# Minibinder edits against a Rosaceae MADS-box protein

The target is a MADS-box domain-containing protein from Rosaceae.

Target sequence: MAKKRTKHELISHEPSRRATLKKRKASFFRKLNEITTLCGVIACAVIYDTSDTKVDVWPSPQEAFYVLEKFKNLPEER

Starting binder sequence: DNKKYGIPVLIFAGSEETKKYMKILYEEAKKILEVAEELGAKKTRYFILAIDPGGSVSKEEKKLLDAIEKVIETGELPENIPEIYSFLNLNQ

Predicted starting complex, target first:
């Protein structure tokens, strides 16, 4: 795939890229919500990113712990 | 290892049908990690956990659960996570 316009790279600076990152994370979480709702699964996501907030948890730390507990109680496969 | 950043980890316990949709999320996470690297991120990990009714988990996946819980609690990434689960293959 040909790379996108180099204009973004030439005029880009950290605040604009940070705004882009935050928007993409939000879009990812919306898509995660849509797919998991459509499929009837419960889910969480944890993002570790040293360039930003460091740790983002979706939907919330409380809900993520709940999902983790559910996983811990699942049968172990061979 | 700072070169191991930018790889999503997907833990899915459920049907093969649902797994196909989870793969889409995995590919989207990879695109976001590329932006984070451009911003100078030295370590990034996306952990996506989804449970379909009736699912199961491997021993390796169960070990990862404790590490993920620690990231939420402490804000620190354990050193031994990325390699074991960076390649969670939806067909394997």
């Amino acid at each position: 795939m040909a790379k996108k316009r180099t204009k973004h790279e030439l005029i880009s600076h950290e605040p604009s890229r940070r705004a882009t990152l935050k928007k993409r994370k939000a879009s990812f979480f919306r898509k995660l919500n849509e797919i998991t709702t459509l499929c009837g699964v419960i889910a969480c996501a944890v993002i570790y990113d040293t360039s930003d907030t460091k740790v983002d948890v979706w939907p919330s730390p409380q809900e993520a712990f709940y999902v983790l507990e559910k996983f811990k109680n699942l049968p172990e496969e061979r | 290892d700072n070169k191991k950043y930018g790889i999503p980890v997907l833990i899915f316990a459920g049907s093969e049908e649902t797994k196909k949709y989870m793969k889409i999320l995995y590919e989207e996470a990879k695109k976001i990690l590329e932006v984070a690297e451009e911003l100078g991120a030295k370590k990034t990990r996306y952990f996506i956990l989804a449970i379909d009714p009736g699912g199961s988990v491997s021993k390796e996946e169960k070990k990862l659960l404790d590490a993920i819980e620690k990231v939420i609690e402490t804000g620190e990434l354990p050193e031994n996570i990325p390699e074991i689960y960076s390649f969670l293959n939806l067909n394997q």

Every structure and binding outcome here is predicted by computation, and none has been measured.

## p.Ser56Leu

The first mutant puts leucine in place of binder Ser56, a loop residue resting against target Glu77. It ranks about level with the starting sequence, which remains the working design. Leucine reaches target Pro75 as well as Glu77, but extra nonpolar contact with this loop appears to be worth little.

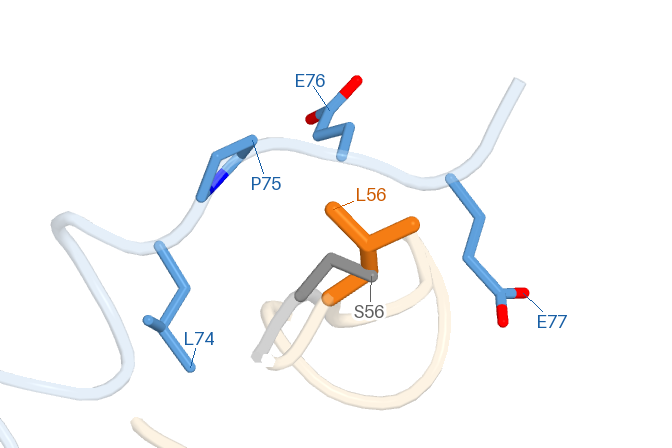
Binder edit p.Ser56Leu, with the old side chain in gray, the new one in orange and target Leu74, Pro75, Glu76 and Glu77 in blue. In every panel, a dashed line is a polar contact in that particular model; a bond that most other predictions lack is treated as absent in the text.

## p.Lys43Glu

Binder Lys43, a loop residue whose backbone hydrogen-bonds to that of target Thr50, becomes glutamate. The prediction is essentially unchanged. Glutamate keeps the bond and also touches target Tyr48. A link made through the main chain probably depends little on side-chain charge.

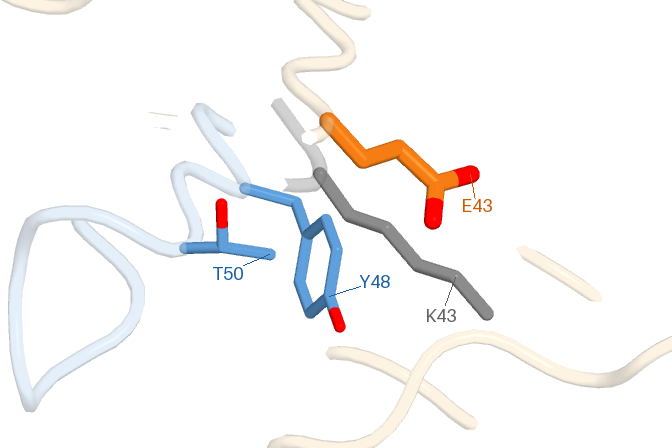
The site of p.Lys43Glu, with target Tyr48 and Thr50.

## p.Ala36Ile and p.Tyr46Val

This mutant enlarges one binder residue and shrinks another. Ala36, in the first helix, only grazes target Leu21, Asp49 and Ser51, while Tyr46, in the second strand, lies against target Phe28 and Ile47.

The modelled interface improves, and both edits enter the working design. Ile36 settles against target Leu21 and Asp49, and Val46 keeps target Ile47 but lets go of Phe28. Along the first helix, binder Tyr21, Ile24 and Glu28 gain contact with target Leu38, Ile35 and Phe28, respectively. Isoleucine may fill space that alanine leaves empty, and the compact, strand-favoring valine may let the helix seat better. Neither edit is tested alone, so the credit belongs to the pair.

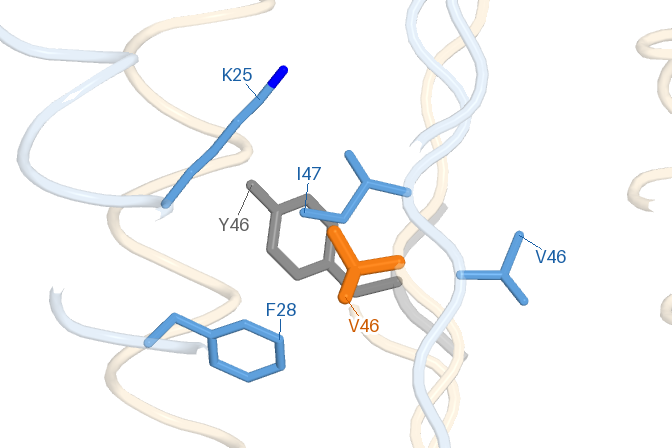
Binder edit p.Tyr46Val beside target Lys25, Phe28, Val46 and Ile47.

## p.Glu76Arg

Arginine replaces binder Glu76, a loop residue that just brushes target Tyr48. The mutant ranks neither higher nor lower and is set aside. Arginine stays equally peripheral, which may be why its charge matters little. Hydrogen bonds from binder Lys43 to target Thr50 and from binder Thr44 to target Tyr48 drop out at no evident cost.

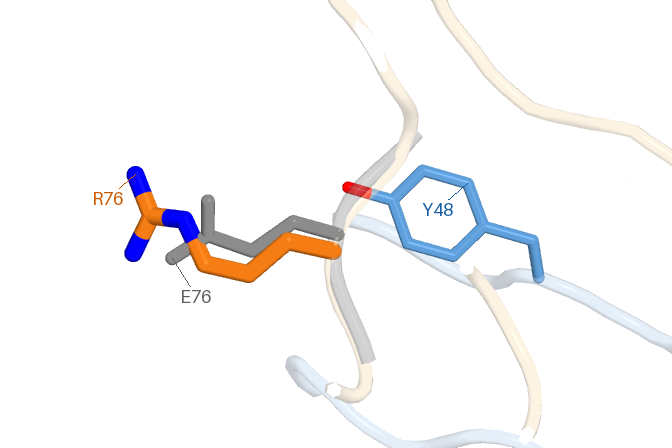
The site of p.Glu76Arg, with target Tyr48.

## p.Thr18Val and p.Glu73Tyr

Binder Thr18 in the first helix touches target Cys39, and binder Glu73 in the second touches target Phe65. Changing them to valine and tyrosine leaves the ranking about where it is. Each new residue keeps the same partner, so the added hydrophobicity seems to find no further surface to cover.

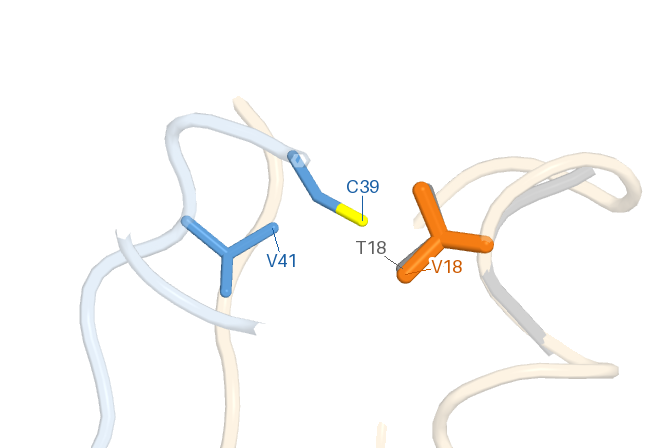
Binder edit p.Thr18Val near target Cys39 and Val41.

## p.Val46Trp

Binder Val46, which contacts target Ile47 from the second strand, becomes tryptophan. This mutant comes out behind in the prediction, and valine stays.

The indole reaches target Lys25, Phe28 and Phe29 in addition to Ile47. However, binder Tyr21, Ile24 and Glu28 lose their recently acquired contacts with target Leu38, Ile35 and Phe28. A plausible reading is that a large ring here, like the original tyrosine, shifts the binder's first helix against the target. A residue can gain partners itself while costing the interface more elsewhere.

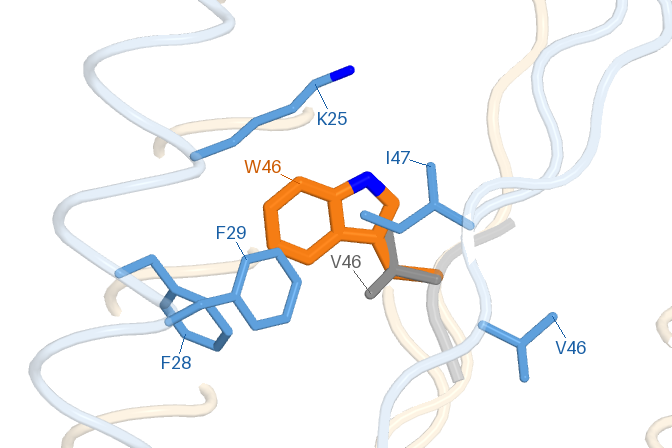
Binder edit p.Val46Trp among target Lys25, Phe28, Phe29, Val46 and Ile47.

## p.Thr44Met

Methionine takes the place of binder Thr44, a second-strand residue that hydrogen-bonds to the backbone of target Tyr48. The mutant ranks higher and becomes the working design.

Methionine gives up that bond and only skims target Tyr48. Elsewhere, binder Val46 gains contact with target Phe28, and binder Glu38 loses a salt bridge to target Arg17. The strand may settle better near the target's Phe28, but the contacts do not clearly explain the gain.

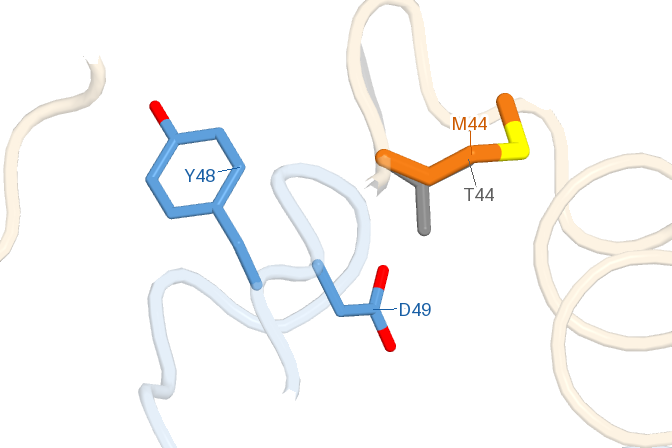
The site of p.Thr44Met, with target Tyr48 and Asp49.

## p.Asn89Asp

Binder Asn89, in a loop with no lasting target contact, becomes aspartate. The modelled interface holds steady, and the edit is not kept. Aspartate finds no stable partner either, so its charge presumably has little to act on.

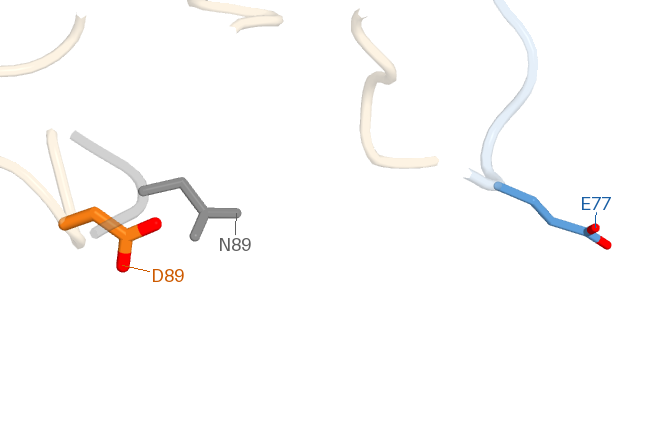
Binder edit p.Asn89Asp, shown with target Glu77.

## p.Val35Tyr

In the first helix, binder Val35 nestles among target Arg17, Leu21 and Arg24. With tyrosine in its place, the modelled interface deteriorates, so the working design retains valine.

Tyrosine keeps target Leu21 and Arg24 but trades Arg17 for Thr20. Binder Lys31 loses its hydrogen bond and packing with target Arg24, and binder Ile32 parts from target Lys25. New contacts, including binder Met44 with target Ile47 and Asp49, do not compensate. The ring is probably too large for the space between these helices.

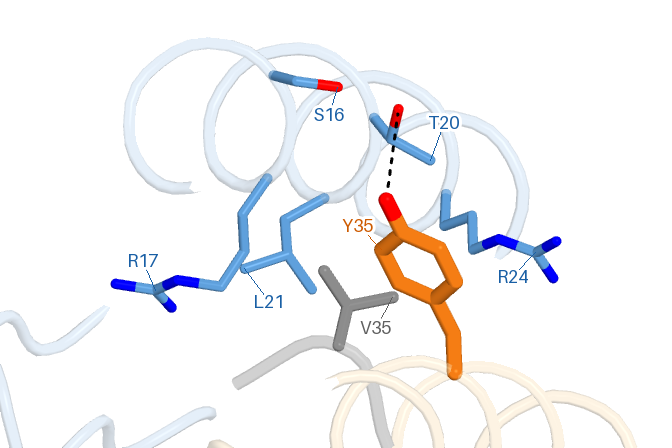
Binder edit p.Val35Tyr facing target Ser16, Arg17, Thr20, Leu21 and Arg24.

## p.Glu38Lys

This edit reverses the charge of binder Glu38, a first-helix residue lying against target Arg17. The ranking hardly moves. Lysine touches the same arginine, and since glutamate forms no salt bridge there in the working design, there may be little attraction to lose.

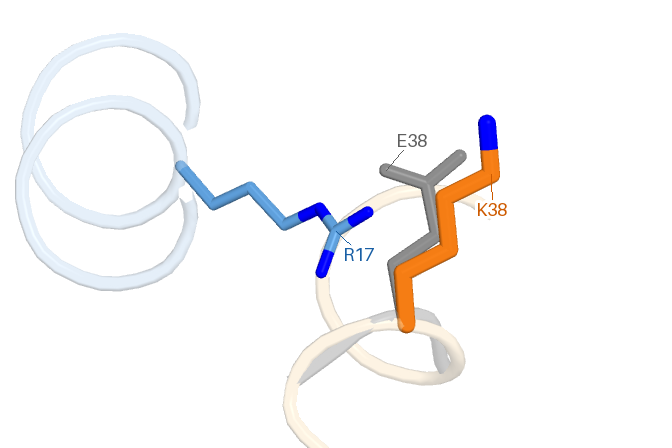
The site of p.Glu38Lys, with target Arg17.

## p.Ile84Asp

Aspartate replaces binder Ile84, a loop residue with no consistent partner on the target. The mutant ranks alongside the working design. Aspartate also stays out of the interface, which likely explains why so sharp a chemical change goes unnoticed. The result does not establish that the binder's own stability is unaffected.

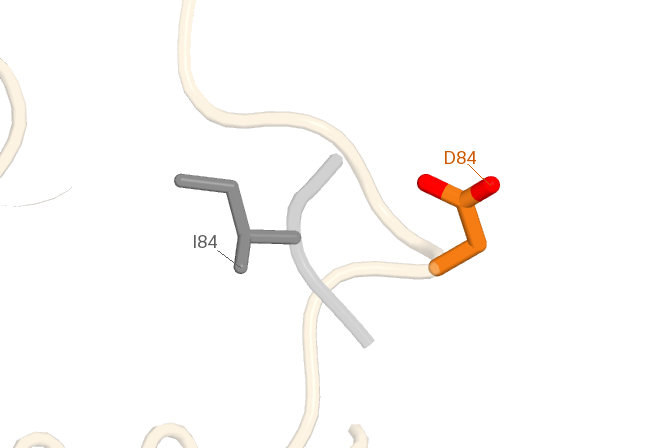
Binder edit p.Ile84Asp, with the old binder overlaid on the new pose and no target residue near enough to draw.

## p.Glu28Arg

Binder Glu28, which meets target Phe28 and Lys31 from the first helix, becomes arginine. Neither version comes out ahead, and glutamate stays. Arginine hydrogen-bonds to target Ser27, but it leaves Phe28 and brings a positive charge close to target Lys31. These gains and losses may cancel.

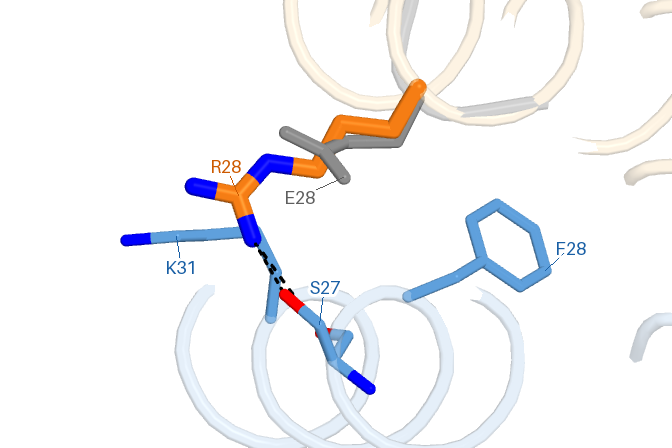
Binder edit p.Glu28Arg beside target Ser27, Phe28 and Lys31.

## p.Leu25Lys and p.Leu49Tyr

Two binder leucines change together. Leu25, in the first helix, sits among target Phe28, Lys31, Leu32 and Ile35. Leu49, in the second strand, pairs its backbone with target Cys44 and rests its side chain against Cys44, Leu68 and Phe71.

The mutant ranks far lower, and both edits are dropped. Tyr49 preserves the leucine's contacts, whereas Lys25 holds only target Ile35. Binder Thr18, Ile24 and Glu28 also lose target Cys39, Ile35 and Phe28, respectively. Placing a charge in a largely hydrophobic patch is the likelier cause, since lysine is costly to strip of water, although the paired edits leave a role for tyrosine open.

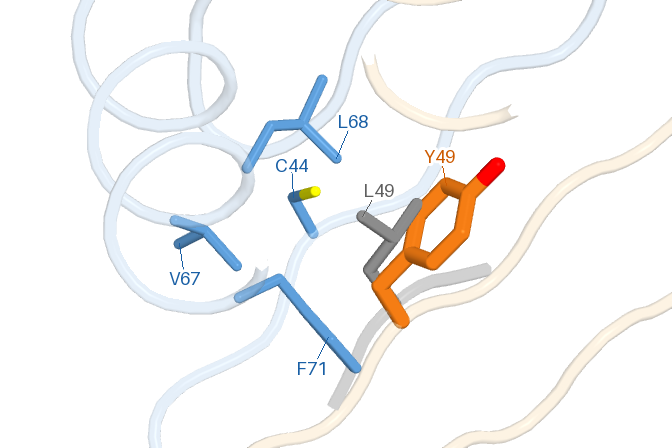
The site of p.Leu49Tyr, with target Cys44, Val67, Leu68 and Phe71.

## p.Ile68Val

Binder Ile68, touching target Leu68 from the second helix, is shortened to valine. The prediction shows no real difference. Valine still reaches that leucine, suggesting that isoleucine's extra carbon contributes little here.

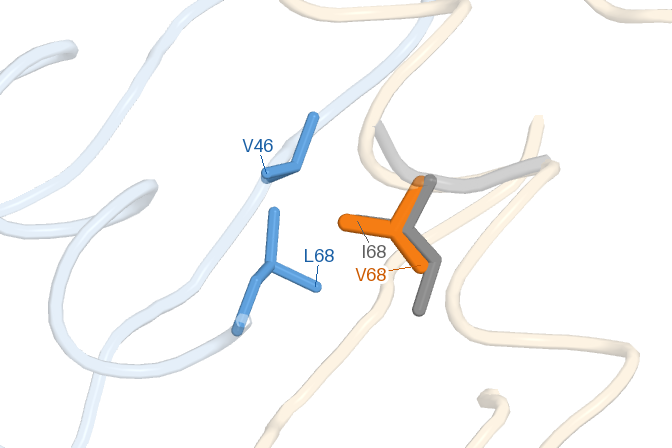
Binder edit p.Ile68Val near target Val46 and Leu68.

## p.Asp52Met and p.Glu69Lys

Binder Asp52 in the second strand contacts target Val41. Binder Glu69 in the second helix lies along target Phe65 and Leu68 and forms a salt bridge with Lys72. Replacing them with methionine and lysine gives a near tie with the working design.

Met52 stays on target Val41, and Lys69 keeps target Phe65 and Leu68 without the salt bridge. That bridge appears dispensable, unless methionine is offsetting its loss.

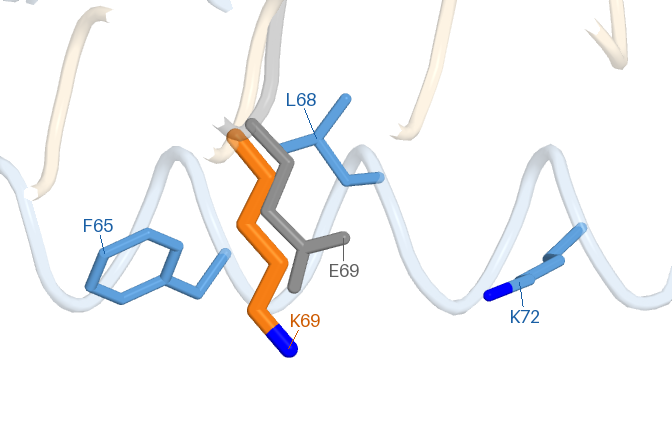
Binder edit p.Glu69Lys facing target Phe65, Leu68 and Lys72.

## p.Glu34Gln

Glutamine neutralizes binder Glu34, a first-helix residue salt-bridged to target Arg24. The modelled interface neither improves nor deteriorates. Glutamine makes only glancing contact with that arginine, while binder Glu38 regains its bridge to target Arg17. One ion pair may substitute for the other, or both may count for little.

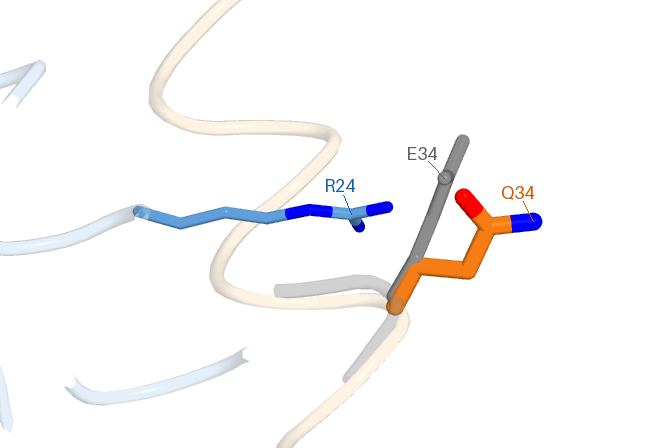
The site of p.Glu34Gln, with target Arg24.

## p.Leu65Ile

Binder Leu65, set against target Leu68, Phe71 and Lys72 from the second helix, becomes isoleucine. This mutant finishes about even, so leucine remains. The isomer meets the same target residues, and the patch seems to accept either branching pattern.

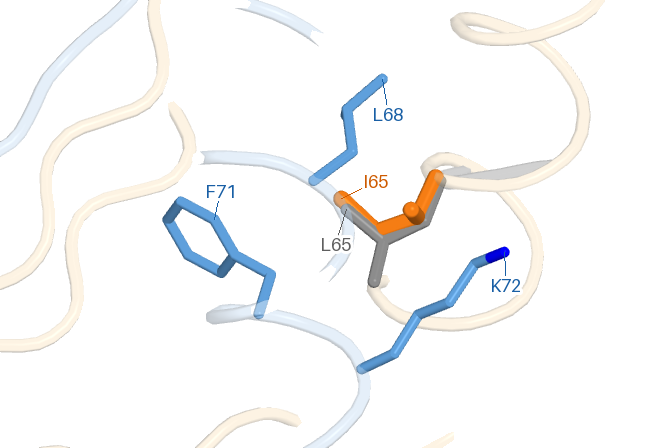
Binder edit p.Leu65Ile beside target Leu68, Phe71 and Lys72.

## p.Lys31Arg and p.Ser56Thr

Binder Lys31 in the first helix engages target Arg24 through packing and a backbone hydrogen bond. Binder Ser56 now only brushes target Leu74, Pro75 and Glu77. With arginine and threonine at these positions, the rank is much the same.

Arg31 reproduces the lysine's interactions, and Thr56 sits more firmly on target Pro75 and Glu77. As with leucine at position 56, closer contact with this target loop seems to add little.

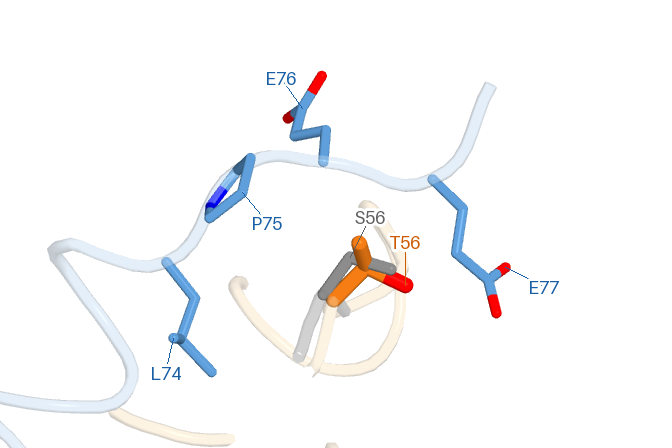
The site of p.Ser56Thr, with target Leu74, Pro75, Glu76 and Glu77.

## p.Leu49Phe and p.Glu69Tyr

Aromatic residues replace binder Leu49, which contacts target Cys44, Leu68 and Phe71, and binder Glu69, which touches target Phe65 and Leu68 and pairs with Lys72. The prediction puts the mutant on a par with the working design, and neither edit is adopted.

Phe49 keeps the leucine's partners and backbone bond. Tyr69 retains the packing and exchanges the salt bridge for hydrogen bonds to the target's own Glu69. Position 49 apparently has room for a ring, which supports, without proving, the idea that p.Leu25Lys drives the earlier large drop.

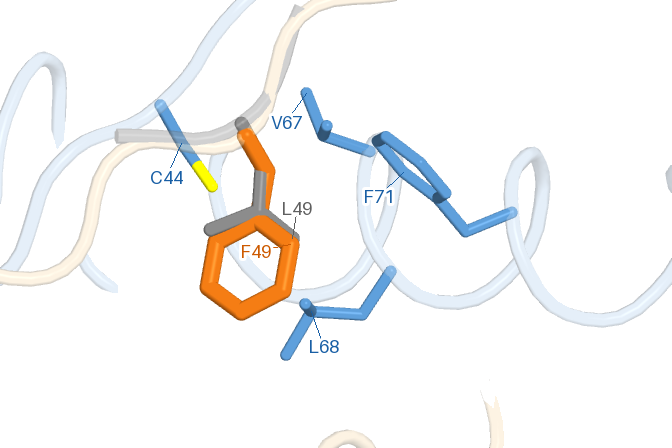
Binder edit p.Leu49Phe among target Cys44, Val67, Leu68 and Phe71.

## Final design: p.Ala36Ile, p.Thr44Met and p.Tyr46Val

The best design overall carries these three edits. It ranks far higher than the starting binder, and its interface is predicted with confidence.

Final binder sequence: DNKKYGIPVLIFAGSEETKKYMKILYEEAKKILEVIEELGAKKMRVFILAIDPGGSVSKEEKKLLDAIEKVIETGELPENIPEIYSFLNLNQ

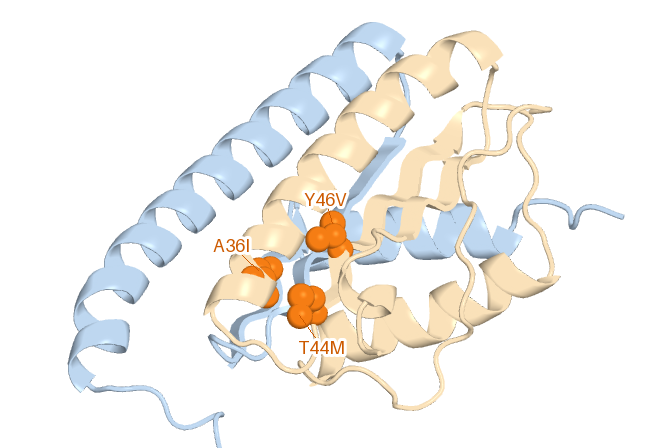
The whole final complex, with the target in pale blue, the binder in pale orange and the side chains changed by p.Ala36Ile, p.Thr44Met and p.Tyr46Val as orange spheres.

## What the predictions favor against this target

The favored design pairs a strand with the target's strand and flanks it with hydrophobic helix faces. Binder Lys43, Arg45, Phe47, Leu49 and Ile51 make backbone hydrogen bonds along the target from Thr50 to Ile42.

On one flank, the binder's first helix follows the target helix from Arg17 to Cys39, and side-chain fit matters most here. The predictions favor a nonpolar residue such as leucine at binder position 25, facing target Phe28, Leu32 and Ile35, and compact valines at 35 and 46. Isoleucine at 36 is favored together with valine at 46. Methionine is preferred to threonine at 44, for reasons that remain unclear.

On the other flank, binder Leu49, Ile51, Leu65 and Ile72 cover the hydrophobic surface around target Phe65, Leu68 and Phe71. Nonpolar swaps at binder positions 49, 65 and 68 are tolerated but bring no predicted gain.

The predictions argue against bulky aromatics at binder positions 35 and 46, and probably against a charge at 25. Changing peripheral charges, rearranging salt bridges or adding contact with the target's terminal loop does little for predicted binding.